# Mutating a nanobody against FtsK

The target is the DNA translocase FtsK from Paracoccaceae, possibly a single domain of it: MTNTWAMWSKEDLQYAAAVGLTVLAQRGSTAFIQRNLGLGYNDAARLVERMEVEGILSKPSAVGKRDVLVGARGGNQ

The starting nanobody, numbered sequentially along its chain: EVQLLESGGGLVQAGDSLRLSCAASGRISRTFYMGWFRQAPGKEREFVAAIRWRSGRTYYADSVKGRFTISRDNAKNTVYLQMNSLKPEDTAIYYCAASEDFFFLFILSPGYYNYWGQGTQVTVSS

All structures and outcomes here come from computational prediction, and none from experiment.

## Round 1

The R57Y and L105P variant, set against the starting design (our first template), is predicted to be a weaker binder. In the template, R57 in CDR2 forms a salt bridge with target E54, while L105 in CDR3 rests against target W8 and A16. The variant has no reliable placement, so we can only infer: tyrosine gives up the charge, and proline may distort the loop.

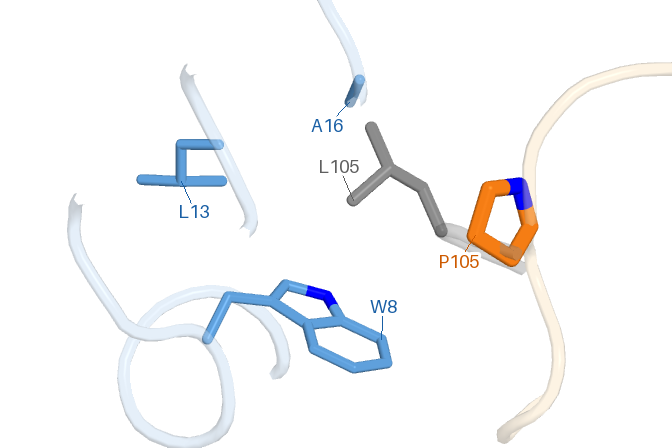
L105P laid onto the template's pose near target W8, L13 and A16, with the old side chain gray, the new one orange and target residues blue. Each close-up shows one of several predicted models, with close polar atoms joined by dashes; the text goes by what most predictions agree on, which may be fewer bonds.

## Round 2

For R54K, F102S, F104L and L105E together, the predicted change in binding is a decrease. Binder R54 in CDR2 touches target G55. In CDR3, F102 covers target V19, V23 and V70, and F104 lies across target W8, D12, Y15 and A16. No dependable pose emerges, plausibly because serine and glutamate replace side chains that covered nonpolar surface.

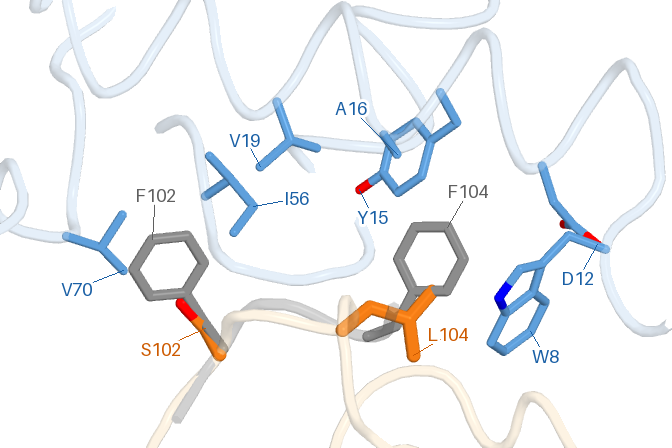
F104L and F102S laid onto the template's pose, with target W8, Y15, V19 and V70.

## Round 3

The expectation is that Y59W, F102L, F103Y and L108F weaken binding. In the template, Y59 in CDR2 meets target M7 and W8, while in CDR3 F103 meets target A16 and V19, and L108 meets target T4 and M7. The mutations look conservative, but three add bulk and might crowd the interface. With the pose uncertain, we cannot single one out.

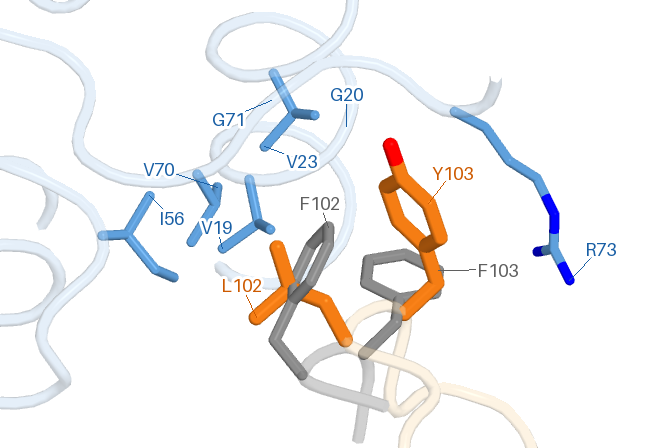
F102L and F103Y near target V19, V23, I56 and V70.

## Round 4

The variant carrying S55R, F104Y, L105W and L108F is modelled as a weaker binder than the template. Binder S55 in CDR2 sits against target V53 and E54, and the other three positions line the patch around target M7, W8 and A16. Every replacement is larger, so crowding is a reasonable suspicion, though there is no trustworthy complex to check.

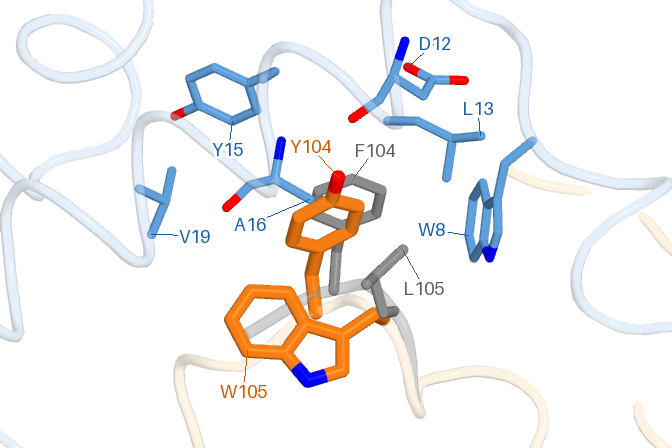
F104Y and L105W laid onto the template's pose beside target W8, D12, Y15 and A16.

## Round 5

For Y59S and I107L, the computed change in binding is essentially none. Serine 59 keeps tyrosine's contact with target W8 but no longer reaches target M7. In CDR3, leucine 107 leans on that same tryptophan, as isoleucine did. Binder R54 and L105 gain contacts with target E54 and W5, respectively, perhaps offsetting the lost ring. The template stays.

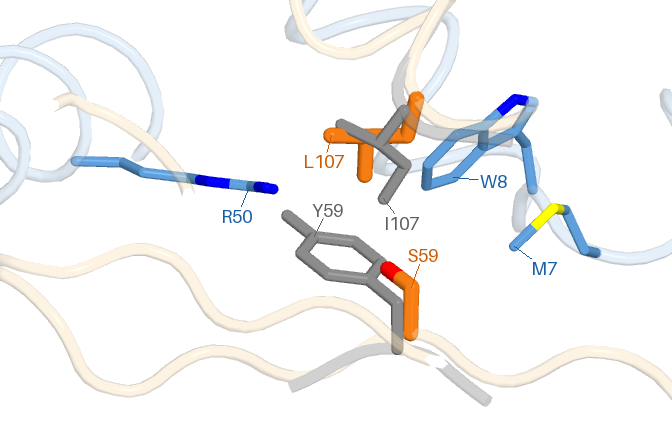
Y59S and I107L with target M7, W8 and R50.

## Round 6

We expect S55D and F103G to weaken binding. Aspartate puts a negative charge where binder S55 adjoined target E54, itself negative. Glycine removes the ring that covered target A16 and V19 and loosens the backbone. Either could account for the result, and the variant finds no convincing position on the target.

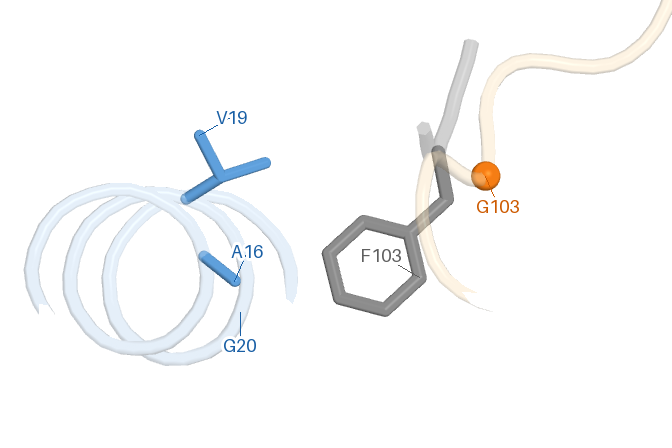
F103G laid onto the template's pose near target A16, V19 and G20.

## Round 7

The F103Y and F104Y variant, set against the template, is a weaker predicted binder. Each mutation adds only a hydroxyl to a ring lying on the target helix that carries A16, yet the pose becomes uncertain. A buried hydroxyl needs a hydrogen-bond partner, and one of these may lack a partner or the room to fit.

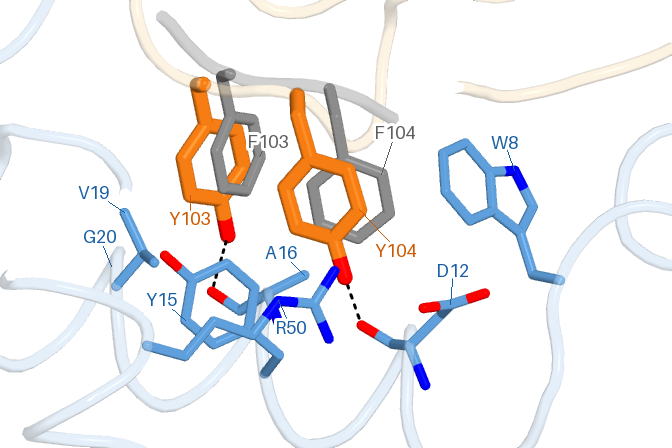
F104Y and F103Y near target W8, D12, Y15, A16 and V19.

## Round 8

With R57K and F104N, the predicted change in binding is a decrease. Lysine keeps the charge that paired with target E54, though with different reach. Asparagine replaces the ring spanning target W8, D12, Y15 and A16 with a small polar group. Lost nonpolar contact is a plausible cause, but the model cannot place this variant with confidence.

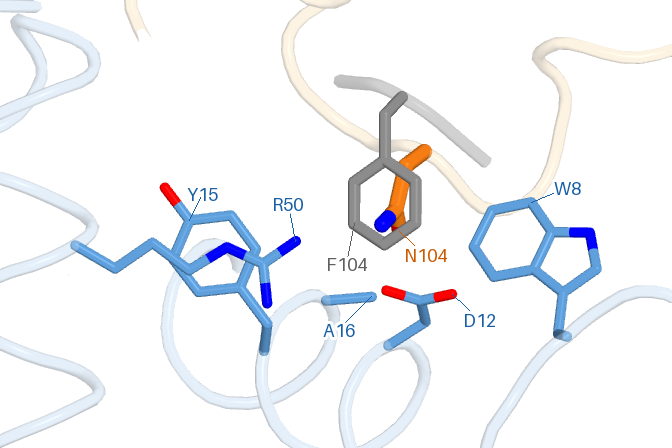
F104N beside target W8, D12, Y15 and A16.

## Round 9

Y59R and F104Q are expected to weaken binding. Both remove aromatic rings from around target W8 and put polar groups in their place. Arginine 59 could also be repelled by target R50. These remain inferences, since no well-defined pose results.

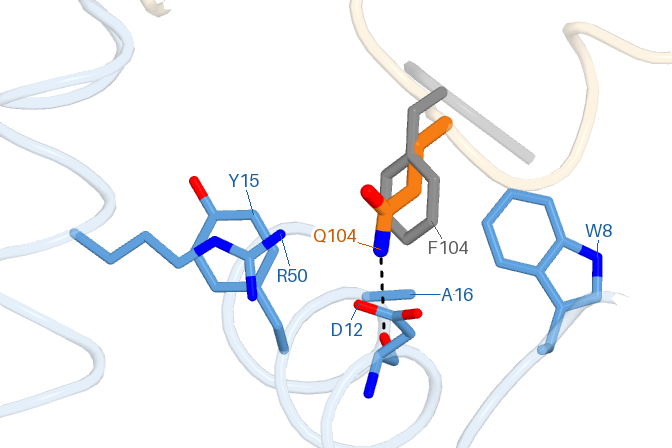
F104Q near target W8, Y15, A16 and R50.

## Round 10

The R54N and F103Y variant is predicted to bind about as well as the template, which we keep. Binder residue 54 trades contact with target G55 for target E54. Tyrosine 103 retains target A16 and V19 and adds a hydrogen bond to the A16 backbone, while binder R57 gains a salt bridge with target D12.

So position 103 can accommodate a polar group. That shifts suspicion in round 7 toward F104Y, although R54N complicates the comparison.

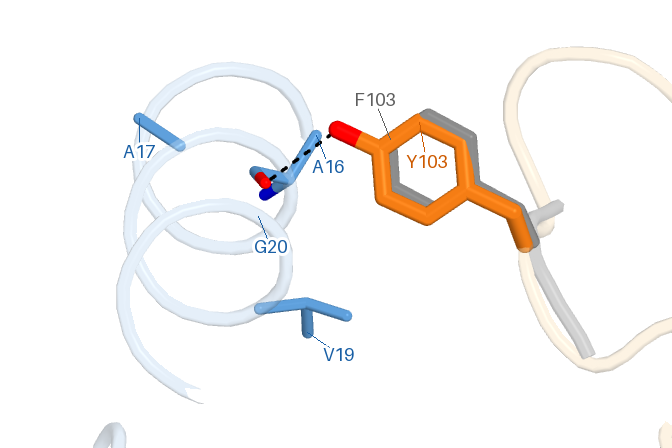
F103Y with target A16, A17, V19 and G20.

## Round 11

For F102V and I107M, the computed change in binding is an increase, and this variant becomes the template. Valine 102 keeps target V19, exchanges target V23 and V70 for I56 and G74, and forms a backbone-to-backbone hydrogen bond with G74. The smaller side chain may let the main chains approach each other.

Methionine 107 stays against target W8. Elsewhere, binder F103 shifts from target A16 toward V23, R54 picks up target E54, and R57 pairs with target D12. The contacts change most around position 102, but neither mutation is tested alone.

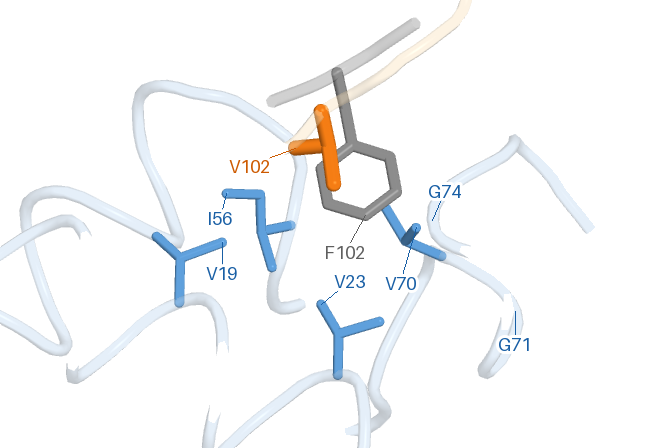
F102V among target V19, V23, I56, V70 and G74.

## Round 12

The prediction is that D101G and F104V weaken binding severely. Binder D101 in CDR3 only grazes target G74, whereas F104 covers target W8, Y15 and A16. No credible pose remains. A more flexible backbone and a smaller side chain may together leave this particular loop poorly seated.

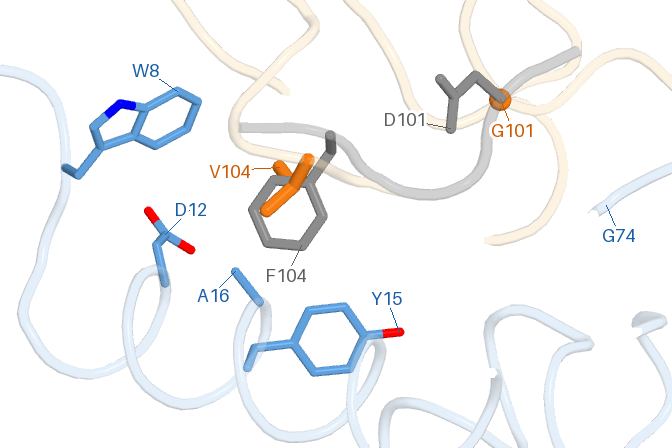
F104V and D101G with target W8, Y15, A16 and G74.

## Round 13

The variant with R52H, D101G, F103Q and F104V, set against the template, is predicted to be a stronger binder and replaces it. Histidine 52 in CDR2 keeps contact with target E54 but loses arginine's hydrogen bond to its backbone. Glycine 101 makes no lasting contact. Glutamine 103 leaves target V19, G20, V23 and G74 to sit against A16 and hydrogen-bond to its backbone. Valine 104 holds target W8 and A16 while releasing Y15.

Binder Y59 gains a hydrogen bond to target R50, and L108 reaches target W8. Meanwhile, the backbone hydrogen bonds from binder V102 to target G74 and from L105 to target W8 disappear.

Compare round 12: D101G and F104V are present in both, so R52H, F103Q or the two together reverse the outcome. Perhaps glutamine anchors the loop in a position that suits the smaller valine.

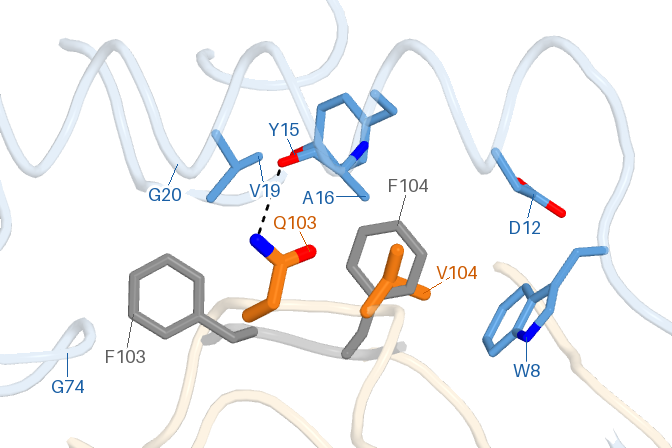
F103Q and F104V near target W8, Y15, A16 and V19.

## Round 14

For R57Y and L108S, the modelled change in binding is a decrease. Tyrosine 57 still touches target R50 and removes the like-charge pairing that arginine made with it. Serine 108, however, keeps only target M7, losing T4 and W8, and binder Y59 loses target M7. The lost nonpolar contact seems the likelier cause, though R57Y also appears in the weaker variant of round 1.

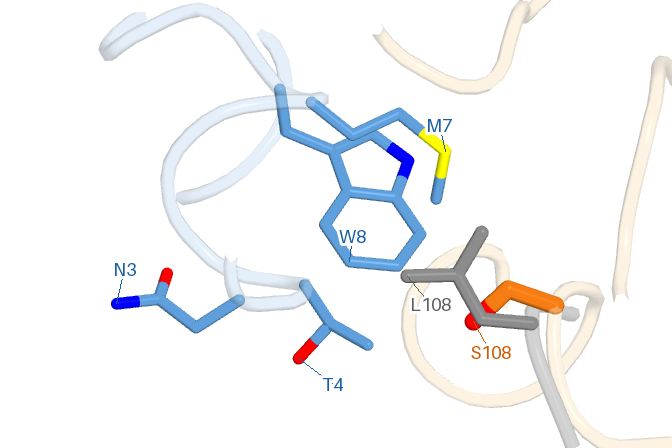
L108S beside target T4, M7 and W8.

## Round 15

We expect H52R, G101D, V102P and Q103F to weaken binding greatly. Three of these restore starting residues, and phenylalanine cannot make glutamine's side-chain hydrogen bond to target A16. Proline replaces the valine against target V19 and I56 and constrains the backbone. The pose is unresolved. As in round 12, binder V104 fares badly alongside R52 and F103, although here proline may also be responsible.

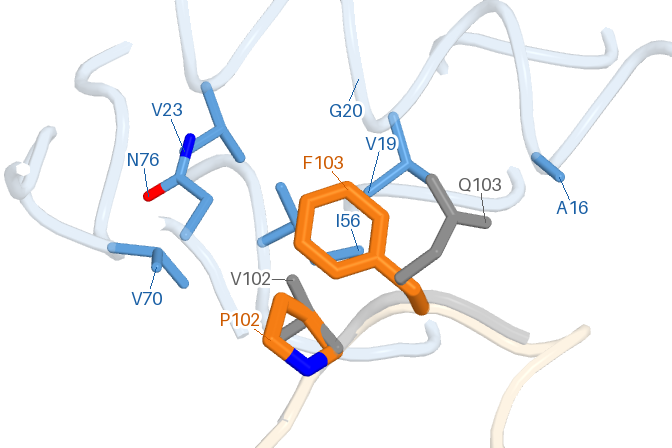
V102P and Q103F near target A16, V19, V23 and I56.

## Round 16

The W53R and M107I variant is a stronger predicted binder than the template and is carried forward. Binder position 53, in CDR2, has no persistent target contact as either tryptophan or arginine. Position 107 returns to isoleucine and still touches target W8, while binder Y59 loses target M7. These contacts do not explain the gain.

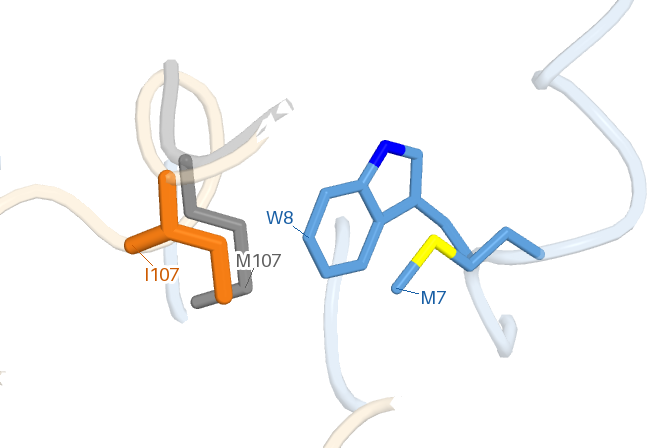
M107I with target M7 and W8.

## What the predictions favor

The best design overall comes from round 16: EVQLLESGGGLVQAGDSLRLSCAASGRISRTFYMGWFRQAPGKEREFVAAIHRRSGRTYYADSVKGRFTISRDNAKNTVYLQMNSLKPEDTAIYYCAASEGVQVLFILSPGYYNYWGQGTQVTVSS

It carries R52H, W53R, D101G, F102V, F103Q and F104V. Its modelled interface is confident, and it is predicted to bind far better than the starting design.

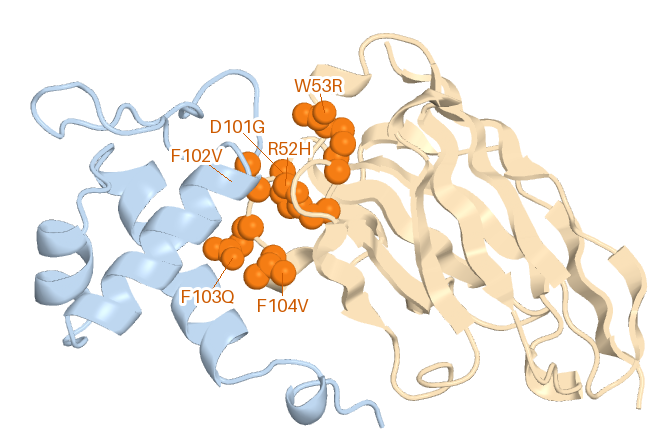
The final complex, with the target pale blue, the binder pale orange and side chains that differ from the start as orange spheres.

The predictions favor nonpolar cover for the target patch formed by M7, W8 and A16, supplied by binder V104, L105, I107 and L108, with Y59 alongside. Position 107 tolerates leucine, methionine or isoleucine. A second nonpolar patch, target I56 and V70, takes a compact valine at binder 102, with F32 from CDR1 also reaching V70.

Polar side chains are favored where they find partners. Binder Q103 hydrogen-bonds to the backbone of target A16, Y59 to target R50, S55 to target E54, and R54 to the backbone of target V53. Binder H52 also rests against target E54.

The predictions disfavor polar residues at binder 104, 105 or 108, added bulk around target W8, proline at 102 or 105, and aspartate next to target E54. Each of these appears only in combination with other mutations, so treat them as cautions. Above all, choose neighbouring residues together: valine at 104 is favored here only in the company of H52 and Q103.